The target is an IrrE N-terminal-like domain-containing protein from Paucilactobacillus, possibly just one domain of it, and the binder is a 71-residue minibinder. All structures and binding outcomes here come from computation, and none has been measured.

Target sequence: MDDIVIDLCNYAMKHNIGFILTKHLDSSTVAAANTESRTIIVNTNYKDKRQIPLQFAHEIGHIVNGDHSMRALYFTPSRYGIELKANITALNLLAPYYLEDKPDEYVDVDSFMEMFAVPEHLRDAAEQVLYSND

Starting binder: MSKLEKKAKKLIKKVKKKLKKEKEKGKEGSELFKLLKFILDILEKILPNVEKDDPDPRDEKFLEHFAKAIQ

Predicted starting complex, target first:
């Protein structure tokens, strides 16, 4: 299991968020959250293993942001509404792992997005997280 | 009964059967058991909306994605 995924599990536990890491789902099935039970399904059989931390962090973002739905909230690269807020929260959770021990001259959004398979629709959000006022 | 309602009811029955089978095996702590409970929780929330003929794309997506998990 990836060290980043383990850290996300610890983060979720600290925030009273339940999670299920499963290989029983189809390789195309994205992560989902039940905000009423505060429980997340993460598909460790997902076809692009690089994106699993992003999908998990996205669902954590829904719950810590206080999003509420009677329906499952799926990972989606939408740049609108509560999905954008969840994606920004997710990218903020992941940025420290990309930045760890990295000289400033090697920091760029393309390599950040490659590390976590960040969809192109979220480039502006990734730039905001990586380059904004720190 | 709509196609979506029939699909949801059929899936609920299948999930409940698998949960009972896993419980009888003493596997209530297993990954599969927890997954099936997650699926059942969401299905039971979807069913009232589908019975009212009030479909939502998210309900259809859930049924599509998770029908394979229990086949």
């Amino acid at each position: 299991m990836d060290d980043i995924v383990i850290d996300l599990c610890n983060y979720a536990m600290k925030h009273n968020i339940g999670f299920i890491l499963t290989k029983h789902l189809d390789s195309s099935t994205v992560a989902a959250a039940n905000t009423e039970s505060r429980t997340i399904i993460v598909n460790t059989n997902y076809k692009d293993k690089r994106q699993i931390p992003l999908q998990f962090a996205h669902e954590i973002g829904h719950i810590v942001n206080g999003d509420h739905s009677m329906r499952a909230l799926y990972f989606t690269p939408s740049r609108y509404g509560i999905e954008l807020k969840a994606n920004i929260t997710a990218l903020n959770l992941l940025a420290p792992y990309y930045l760890e021990d990295k000289p400033d001259e090697y920091v760029d959004v393309d390599s950040f997005m490659e590390m976590f398979a960040v969809p192109e629709h979220l480039r502006d959000a990734a730039e905001q997280v990586l380059y904004s006022n720190d | 009964m709509s196609k979506l309602e029939k699909k949801a009811k059929k899936l609920i029955k299948k999930v409940k059967k698998k949960l009972k089978k896993e419980k009888e095996k003493g596997k209530e702590g297993s990954e599969l058991f927890k997954l099936l409970k997650f699926i059942l929780d969401i299905l039971e929330k979807i069913l009232p909306n589908v019975e009212k003929d009030d479909p939502d794309p998210r309900d259809e997506k859930f049924l599509e994605h998770f029908a394979k998990a229990i086949q």

The binder lays its second helix across the target's strands. Along it, E31 hydrogen-bonds to target T22 and the K23 backbone, L35 rests on target T22, L25 and I41, F38 lies against target A32, A33, N34, T39 and I41, and K45 forms a salt bridge with target E36. D56 in the following loop and D59 in the third helix pair with target R71. Further along, binder K61 and F62 meet target Y74, while binder H65, F66 and K68 reach the target loop from L25 to T29. The starting design is the current lead until a variant outranks it.

What do I42M and P48R do in the second helix, where I42 touches target N34 and A72 and P48 has no steady contact?

Result: The variant ranks about the same, and neither replacement is kept. R48 forms a salt bridge with target E36 and M42 touches A72, but the pose shifts and binder E31 loses its hydrogen bonds. Gains and losses may cancel.

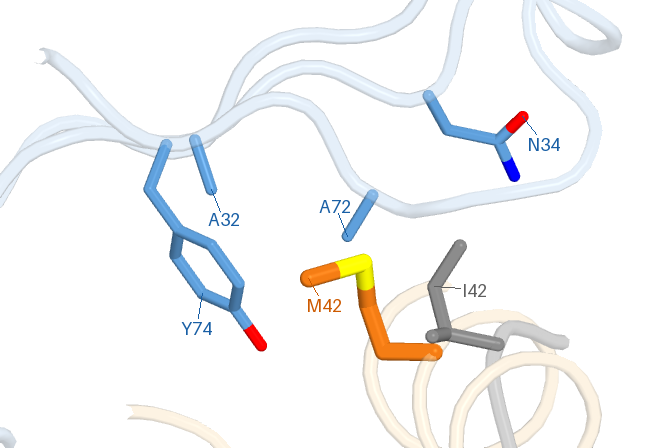
I42M near target A32, N34, A72 and Y74, with the old side chain gray, the new one orange and target residues blue. Throughout, dashed lines are the polar contacts of just the one model drawn; the description keeps to bonds found in a majority of the models.

What if P48R is paired with L35V, which shortens the leucine resting on target T22, L25 and I41?

Result: Predicted affinity rises, and this becomes the current lead. V35 still touches target T22 and I41, R48 hydrogen-bonds to the target's M70 backbone, and binder D54 gains a backbone hydrogen bond to target R71. A smaller side chain may seat the helix better, and removing proline may steady it, though the credit cannot be divided.

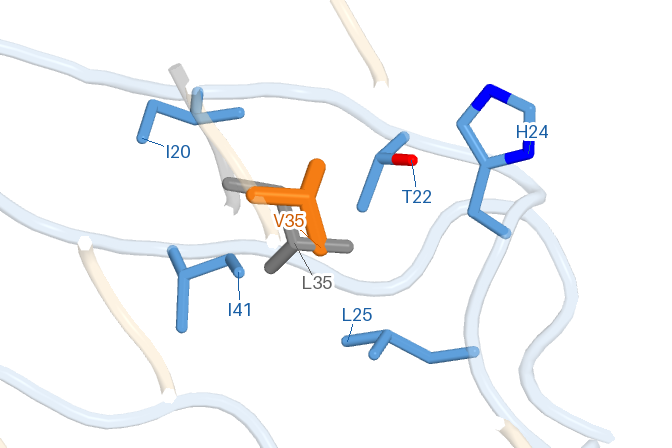
L35V with target I20, T22, H24, L25 and I41.

How do K45I and F62L fare, given that K45 pairs with target E36 and touches R71, while F62, in the third helix, lies on target Y74?

Result: The variant is predicted to bind more tightly, and both replacements join the current lead. I45 rests against target E36 and R71, L62 reaches A72 as well as Y74, and binder N49 hydrogen-bonds to the target's M70 backbone. Nonpolar contact with the stems of charged side chains may make up for the lost salt bridge.

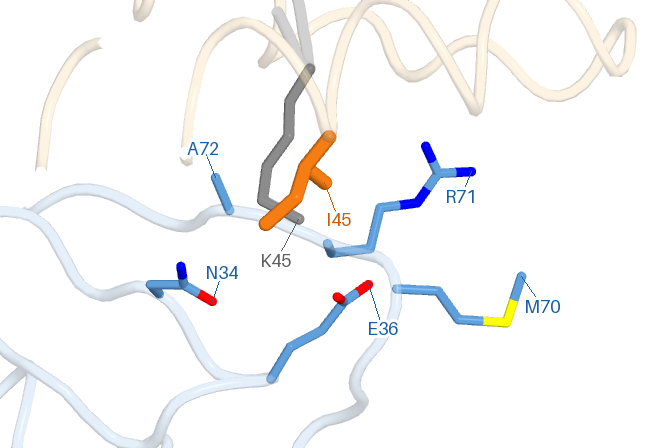
K45I among target N34, E36, M70, R71 and A72.

What follows from F38V and I45M, when F38 spans target I20, A32 to N34 and T39 to I41, and I45 touches target E36 and R71?

Result: This is a far poorer predicted binder. V38 retains only target I20, T39 and I41, M45 moves to N34, and binder E31 loses part of its hold. Valine probably cannot cover the strand surface as the ring does, though M45 may share the blame.

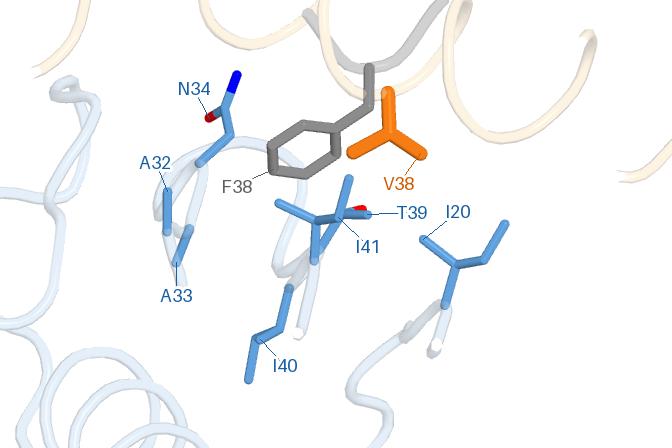
F38V with target I20, A32 to N34 and T39 to I41.

How does the binder take F38L and I42L, which put leucines in place of that ring and of the isoleucine on target N34 and A72?

Result: It ranks far worse. The prediction finds no reliable placement for the binder, so there are no new contacts to explain the drop. Reshaping two neighbors on one helix face may spoil the fit.

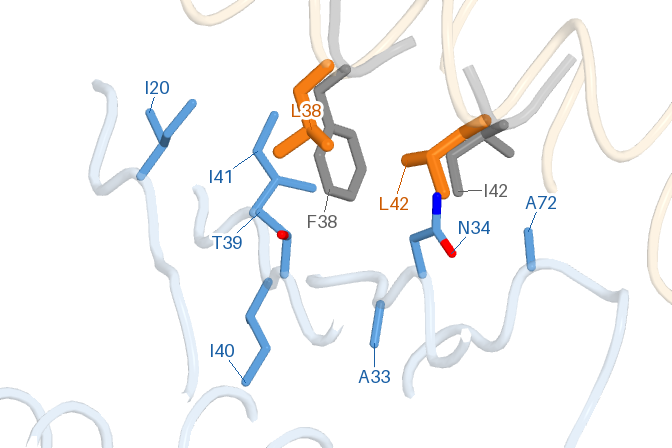
F38L and I42L with target I20, A33, N34, T39 to I41 and A72.

What happens with I45V and R48A, where I45 lies on target E36 and R71, and R48 now forms a salt bridge with E36?

Result: Predicted affinity falls. V45 touches only target R71, and A48 has no lasting partner. Both shorter side chains let go of E36, which is the likely cost.

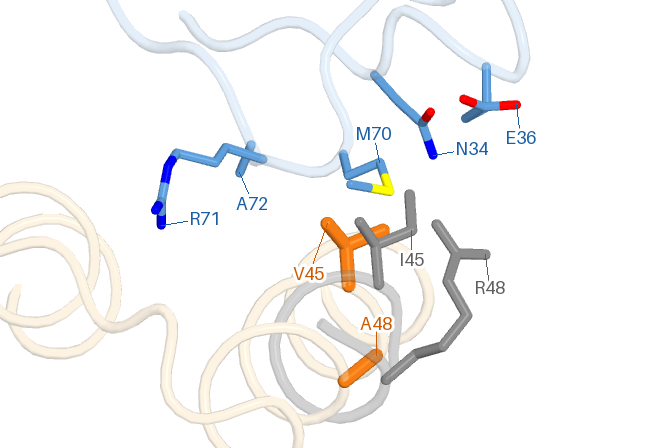
I45V and R48A near target N34, E36, M70, R71 and A72.

What comes of I42M with H65Q, when I42 touches target N34 and A72, and H65, in the third helix, rests on target V30 and Y74?

Result: The pair is predicted to bind better and is carried into the current lead. M42 adds target A33 to its contacts, while Q65 touches T29 and hydrogen-bonds to the V30 backbone. These gains seem to outweigh the salt bridges that binder D56 and D59 lose with target R71. I42M brought no net gain in a different pairing and background, so it cannot take the credit alone.

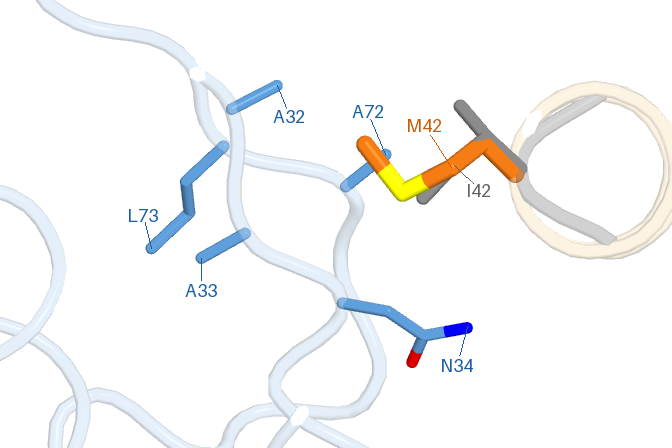
I42M with target A32, A33, N34, A72 and L73.

What is the effect of E31R and L62F, with E31 hydrogen-bonded to target T22 and the K23 backbone, and L62 lying on target A72 and Y74?

Result: The variant is predicted to bind far more weakly. R31 only grazes target L21, F62 touches Y74 but not A72, and binder Q65 loses its backbone partner. Arginine cannot accept hydrogen bonds as glutamate does, which may undo this anchor, while the returning ring may unsettle the third helix.

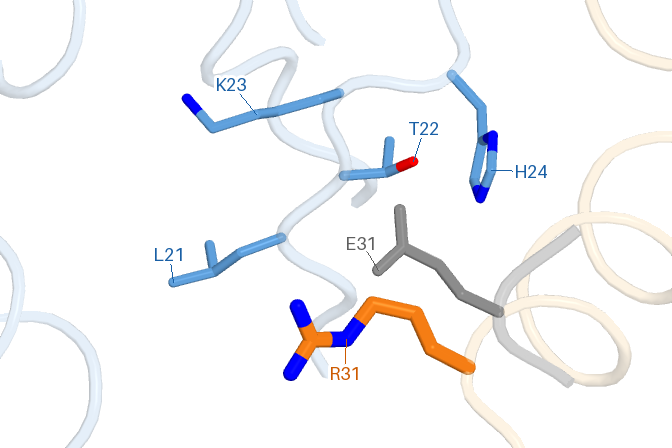
E31R beside target L21, T22, K23 and H24.

How do N49H and D56S compare, given that N49 hydrogen-bonds to the target's M70 backbone and D56 just brushes target R71?

Result: Predicted affinity is about level, and the current lead stays. H49 trades the hydrogen bond for contact with target R71, and S56 has no steady partner. Binder D54 also loses its backbone bond to R71, so these polar links appear replaceable.

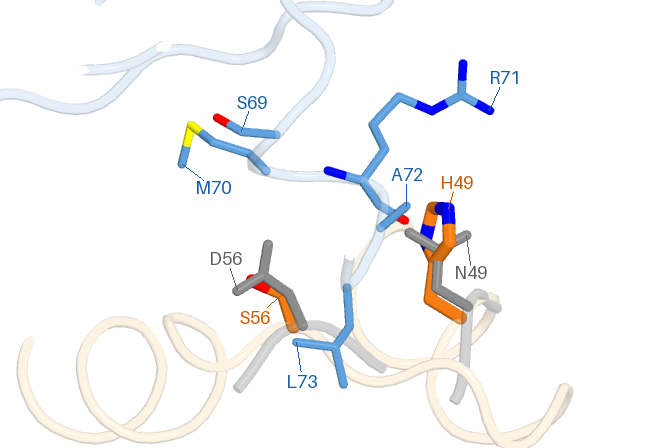
N49H and D56S near target S69 through L73.

What about F38R and D54N, which replace the ring on the target's strands and the loop aspartate that holds target R71 by a salt bridge and a backbone hydrogen bond?

Result: The design ranks worse. The pose shifts, with R38 touching target G18, I20 and T39 and hydrogen-bonding to the F19 backbone. N54 hardly reaches target R71, and binder E31 loses its hydrogen bonds. The charged arginine may seek a polar partner at the expense of the original fit.

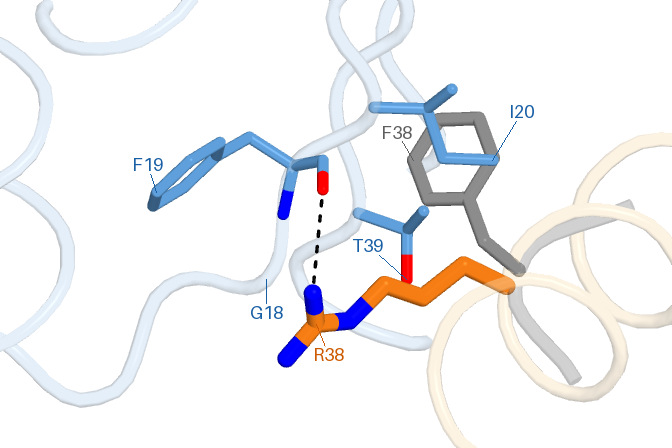
F38R with target G18, F19, I20 and T39, the old binder laid onto the new pose.

What do M1P, at the binder's N-terminus, and V50I, in its second helix, do at positions with no steady target contact?

Result: The ranking is essentially unchanged, and neither is adopted. The new residues also stay clear of the target, which probably explains the indifference.

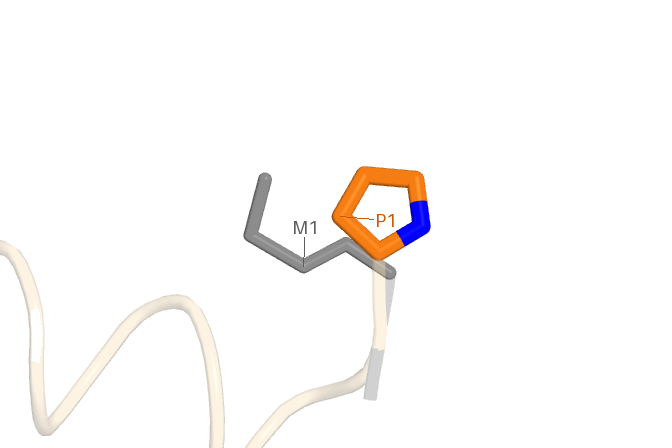
M1P, with no target residue close enough to be drawn.

How do P55E and D56S play out in the binder's loop, where both old residues only graze target R71?

Result: The variant is predicted to bind about as well as the current lead, which stands. E55 and S56 remain at the fringe of target R71, and binder D59 regains its salt bridge with it. A nearby negative charge apparently adds little when it makes no firm contact.

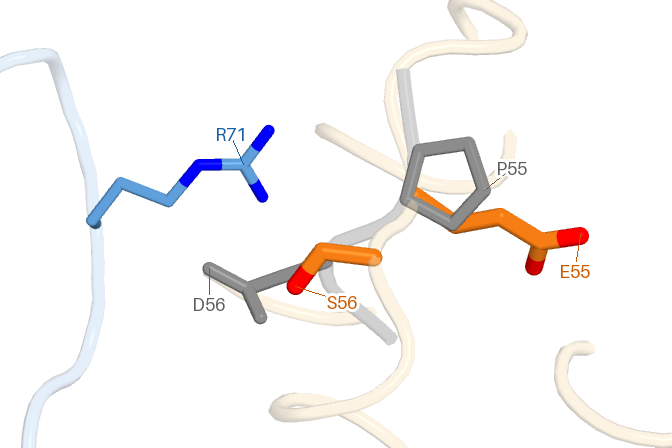
P55E and D56S beside target R71.

What do K61F and Q65I bring to the third helix, where K61 lies on target Y74, and Q65 touches target T29 and hydrogen-bonds to the V30 backbone?

Result: They make a poorer predicted binder. F61 still lies on target Y74, but I65 scarcely meets T29 and V30. Isoleucine's side chain cannot hydrogen-bond, a plausible cost that the new ring does not repay.

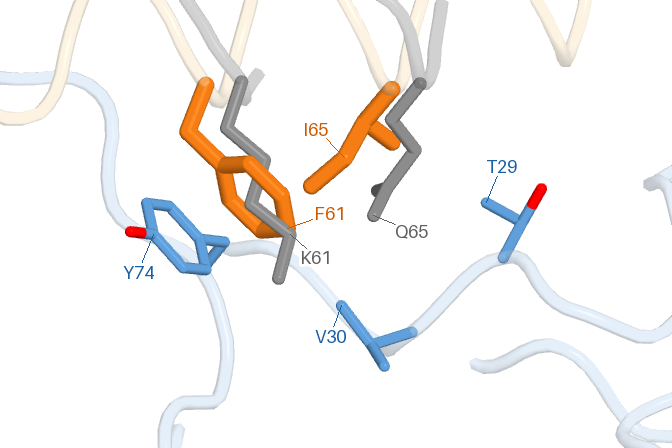
K61F and Q65I with target T29, V30 and Y74.

What happens when L32M and D41H replace a leucine resting on target H24 and an aspartate that skims target N34?

Result: Predicted affinity holds roughly steady, and neither is kept. M32 stays on target H24, while H41 hydrogen-bonds to N34 and touches E36. The contacts do not explain why these additions bring no gain.

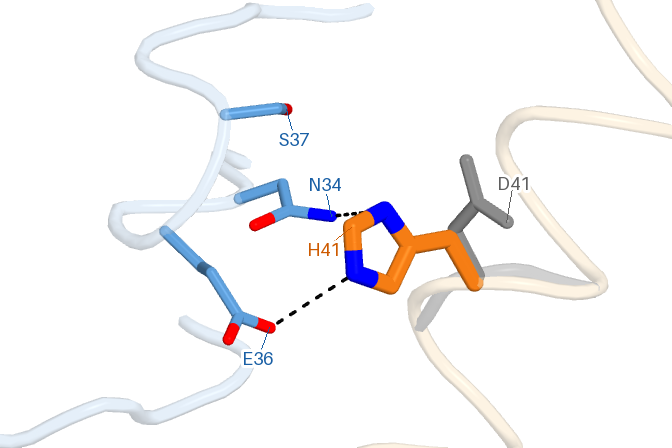
D41H near target N34, E36 and S37.

How does the second helix respond to K34H and I45P, when K34 lightly touches target I20 and I45 rests on target E36 and R71?

Result: Predicted affinity falls sharply. H34 has no steady contact and P45 keeps only target R71. Binder F38 loses target A32 and I40, and binder N49 loses its hydrogen bond. Proline lacks the backbone NH that a helix relies on, so it may distort this whole stretch.

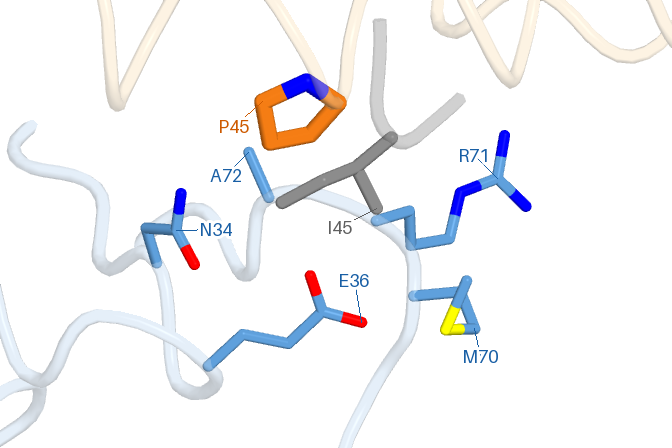
I45P with target N34, E36, M70, R71 and A72.

What follows from R58N and A69I in the third helix, where R58 lies on target Y74 and pairs with E83, and A69 brushes target H24 and L25?

Result: The variant is predicted to bind worse. N58 hydrogen-bonds to target Y74 and I69 touches L25, but the E83 salt bridge and binder Q65's bond to the target's V30 backbone are gone. The lost charge or the added bulk could be responsible.

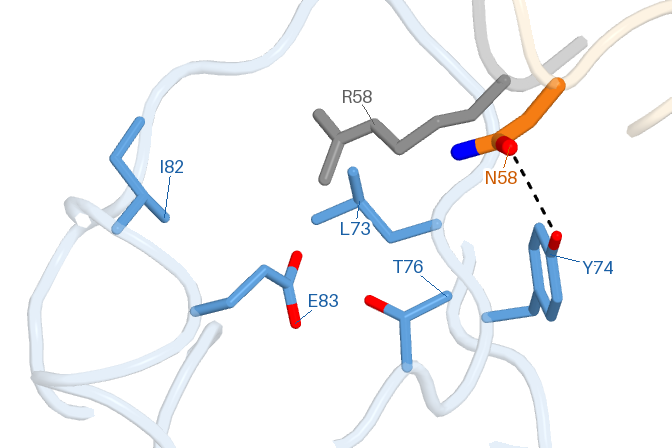
R58N with target L73, Y74, T76, I82 and E83.

What do E31Q and F38L do to the glutamate bonded to target T22 and K23 and the ring spread over the target's strands?

Result: The design ranks far worse. Q31 hydrogen-bonds to the target's L21 backbone instead, and L38 touches only I20, T39 and I41. As with valine, contact with target A32 to N34 and I40 disappears, suggesting that being nonpolar is not enough at position 38. The change at 31 may add to the loss.

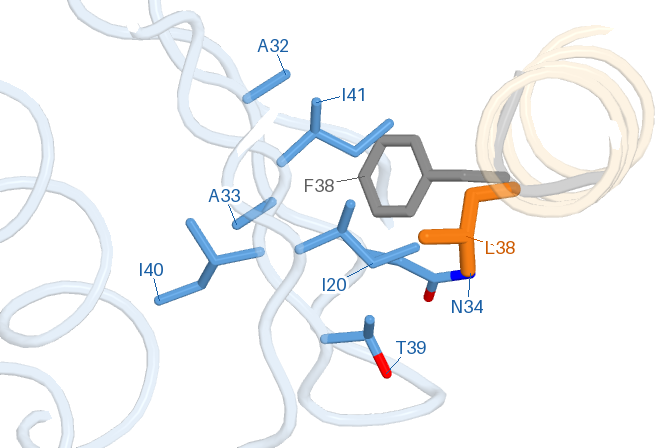
F38L with target I20, A32 to N34 and T39 to I41.

How do F38H and D54E fare, exchanging that same ring for another and lengthening the aspartate paired with target R71?

Result: The variant is predicted to bind much more weakly. H38 reaches only target I20, T39 and I41, and E54 keeps the backbone bond to R71 but not the salt bridge. Histidine's smaller, more polar ring seems a poor substitute on this surface, though its effect is not isolated.

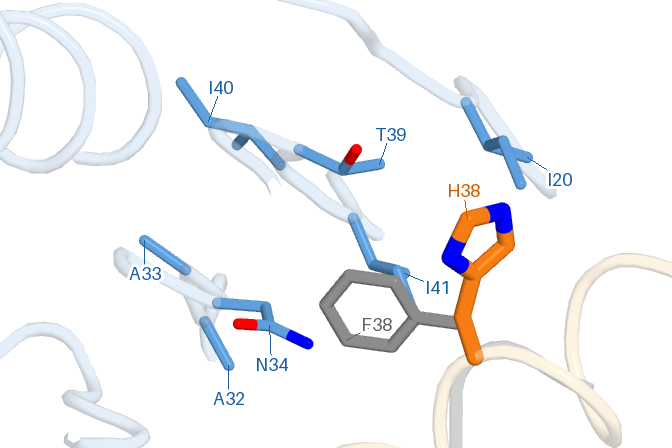
F38H with target I20, A32 to N34 and T39 to I41.

The best design overall carries L35V, I42M, K45I, P48R, F62L and H65Q. It ranks far better than the start, and its interface is predicted with confidence.

Final binder: MSKLEKKAKKLIKKVKKKLKKEKEKGKEGSELFKVLKFILDMLEIILRNVEKDDPDPRDEKLLEQFAKAIQ

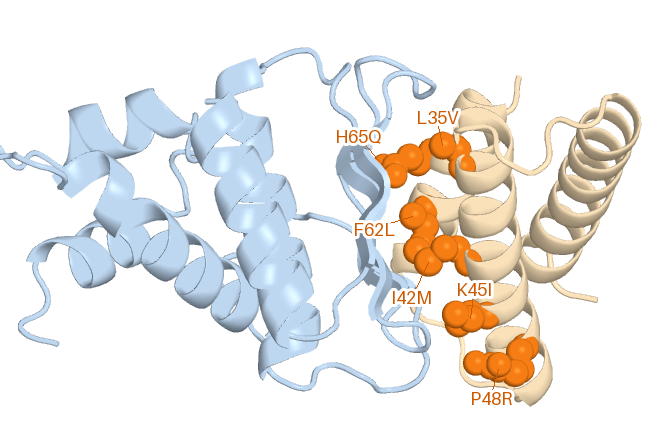
The whole final complex, with the target pale blue, the binder pale orange and side chains that differ from the start as orange spheres.

What does this target want from a binder? Above all, the predictions favor phenylalanine at binder position 38, spread across the target's strands. Every variant replacing it ranks worse, although each also carries a second replacement. Around it they favor nonpolar side chains: a compact V35 on target T22 and I41, a flexible M42 on A33, N34 and A72, I45 against E36 and R71, and L62 on A72 and Y74.

At the edges, the predictions favor polar residues with definite partners. Binder E31 bonds to target T22 and the K23 backbone, and binder Q65 to the V30 backbone. Binder R48, D54 and R58 pair with target E36, R71 and E83, respectively. Binder positions 1, 32, 41, 49, 50, 55 and 56 tolerate the replacements tried. Since all replacements come in pairs, single-residue preferences remain inferences, but the predictions argue against smaller or charged residues at 38, proline at 45, reversing the charge at 31, and stripping the polar contacts from 48, 58 or 65.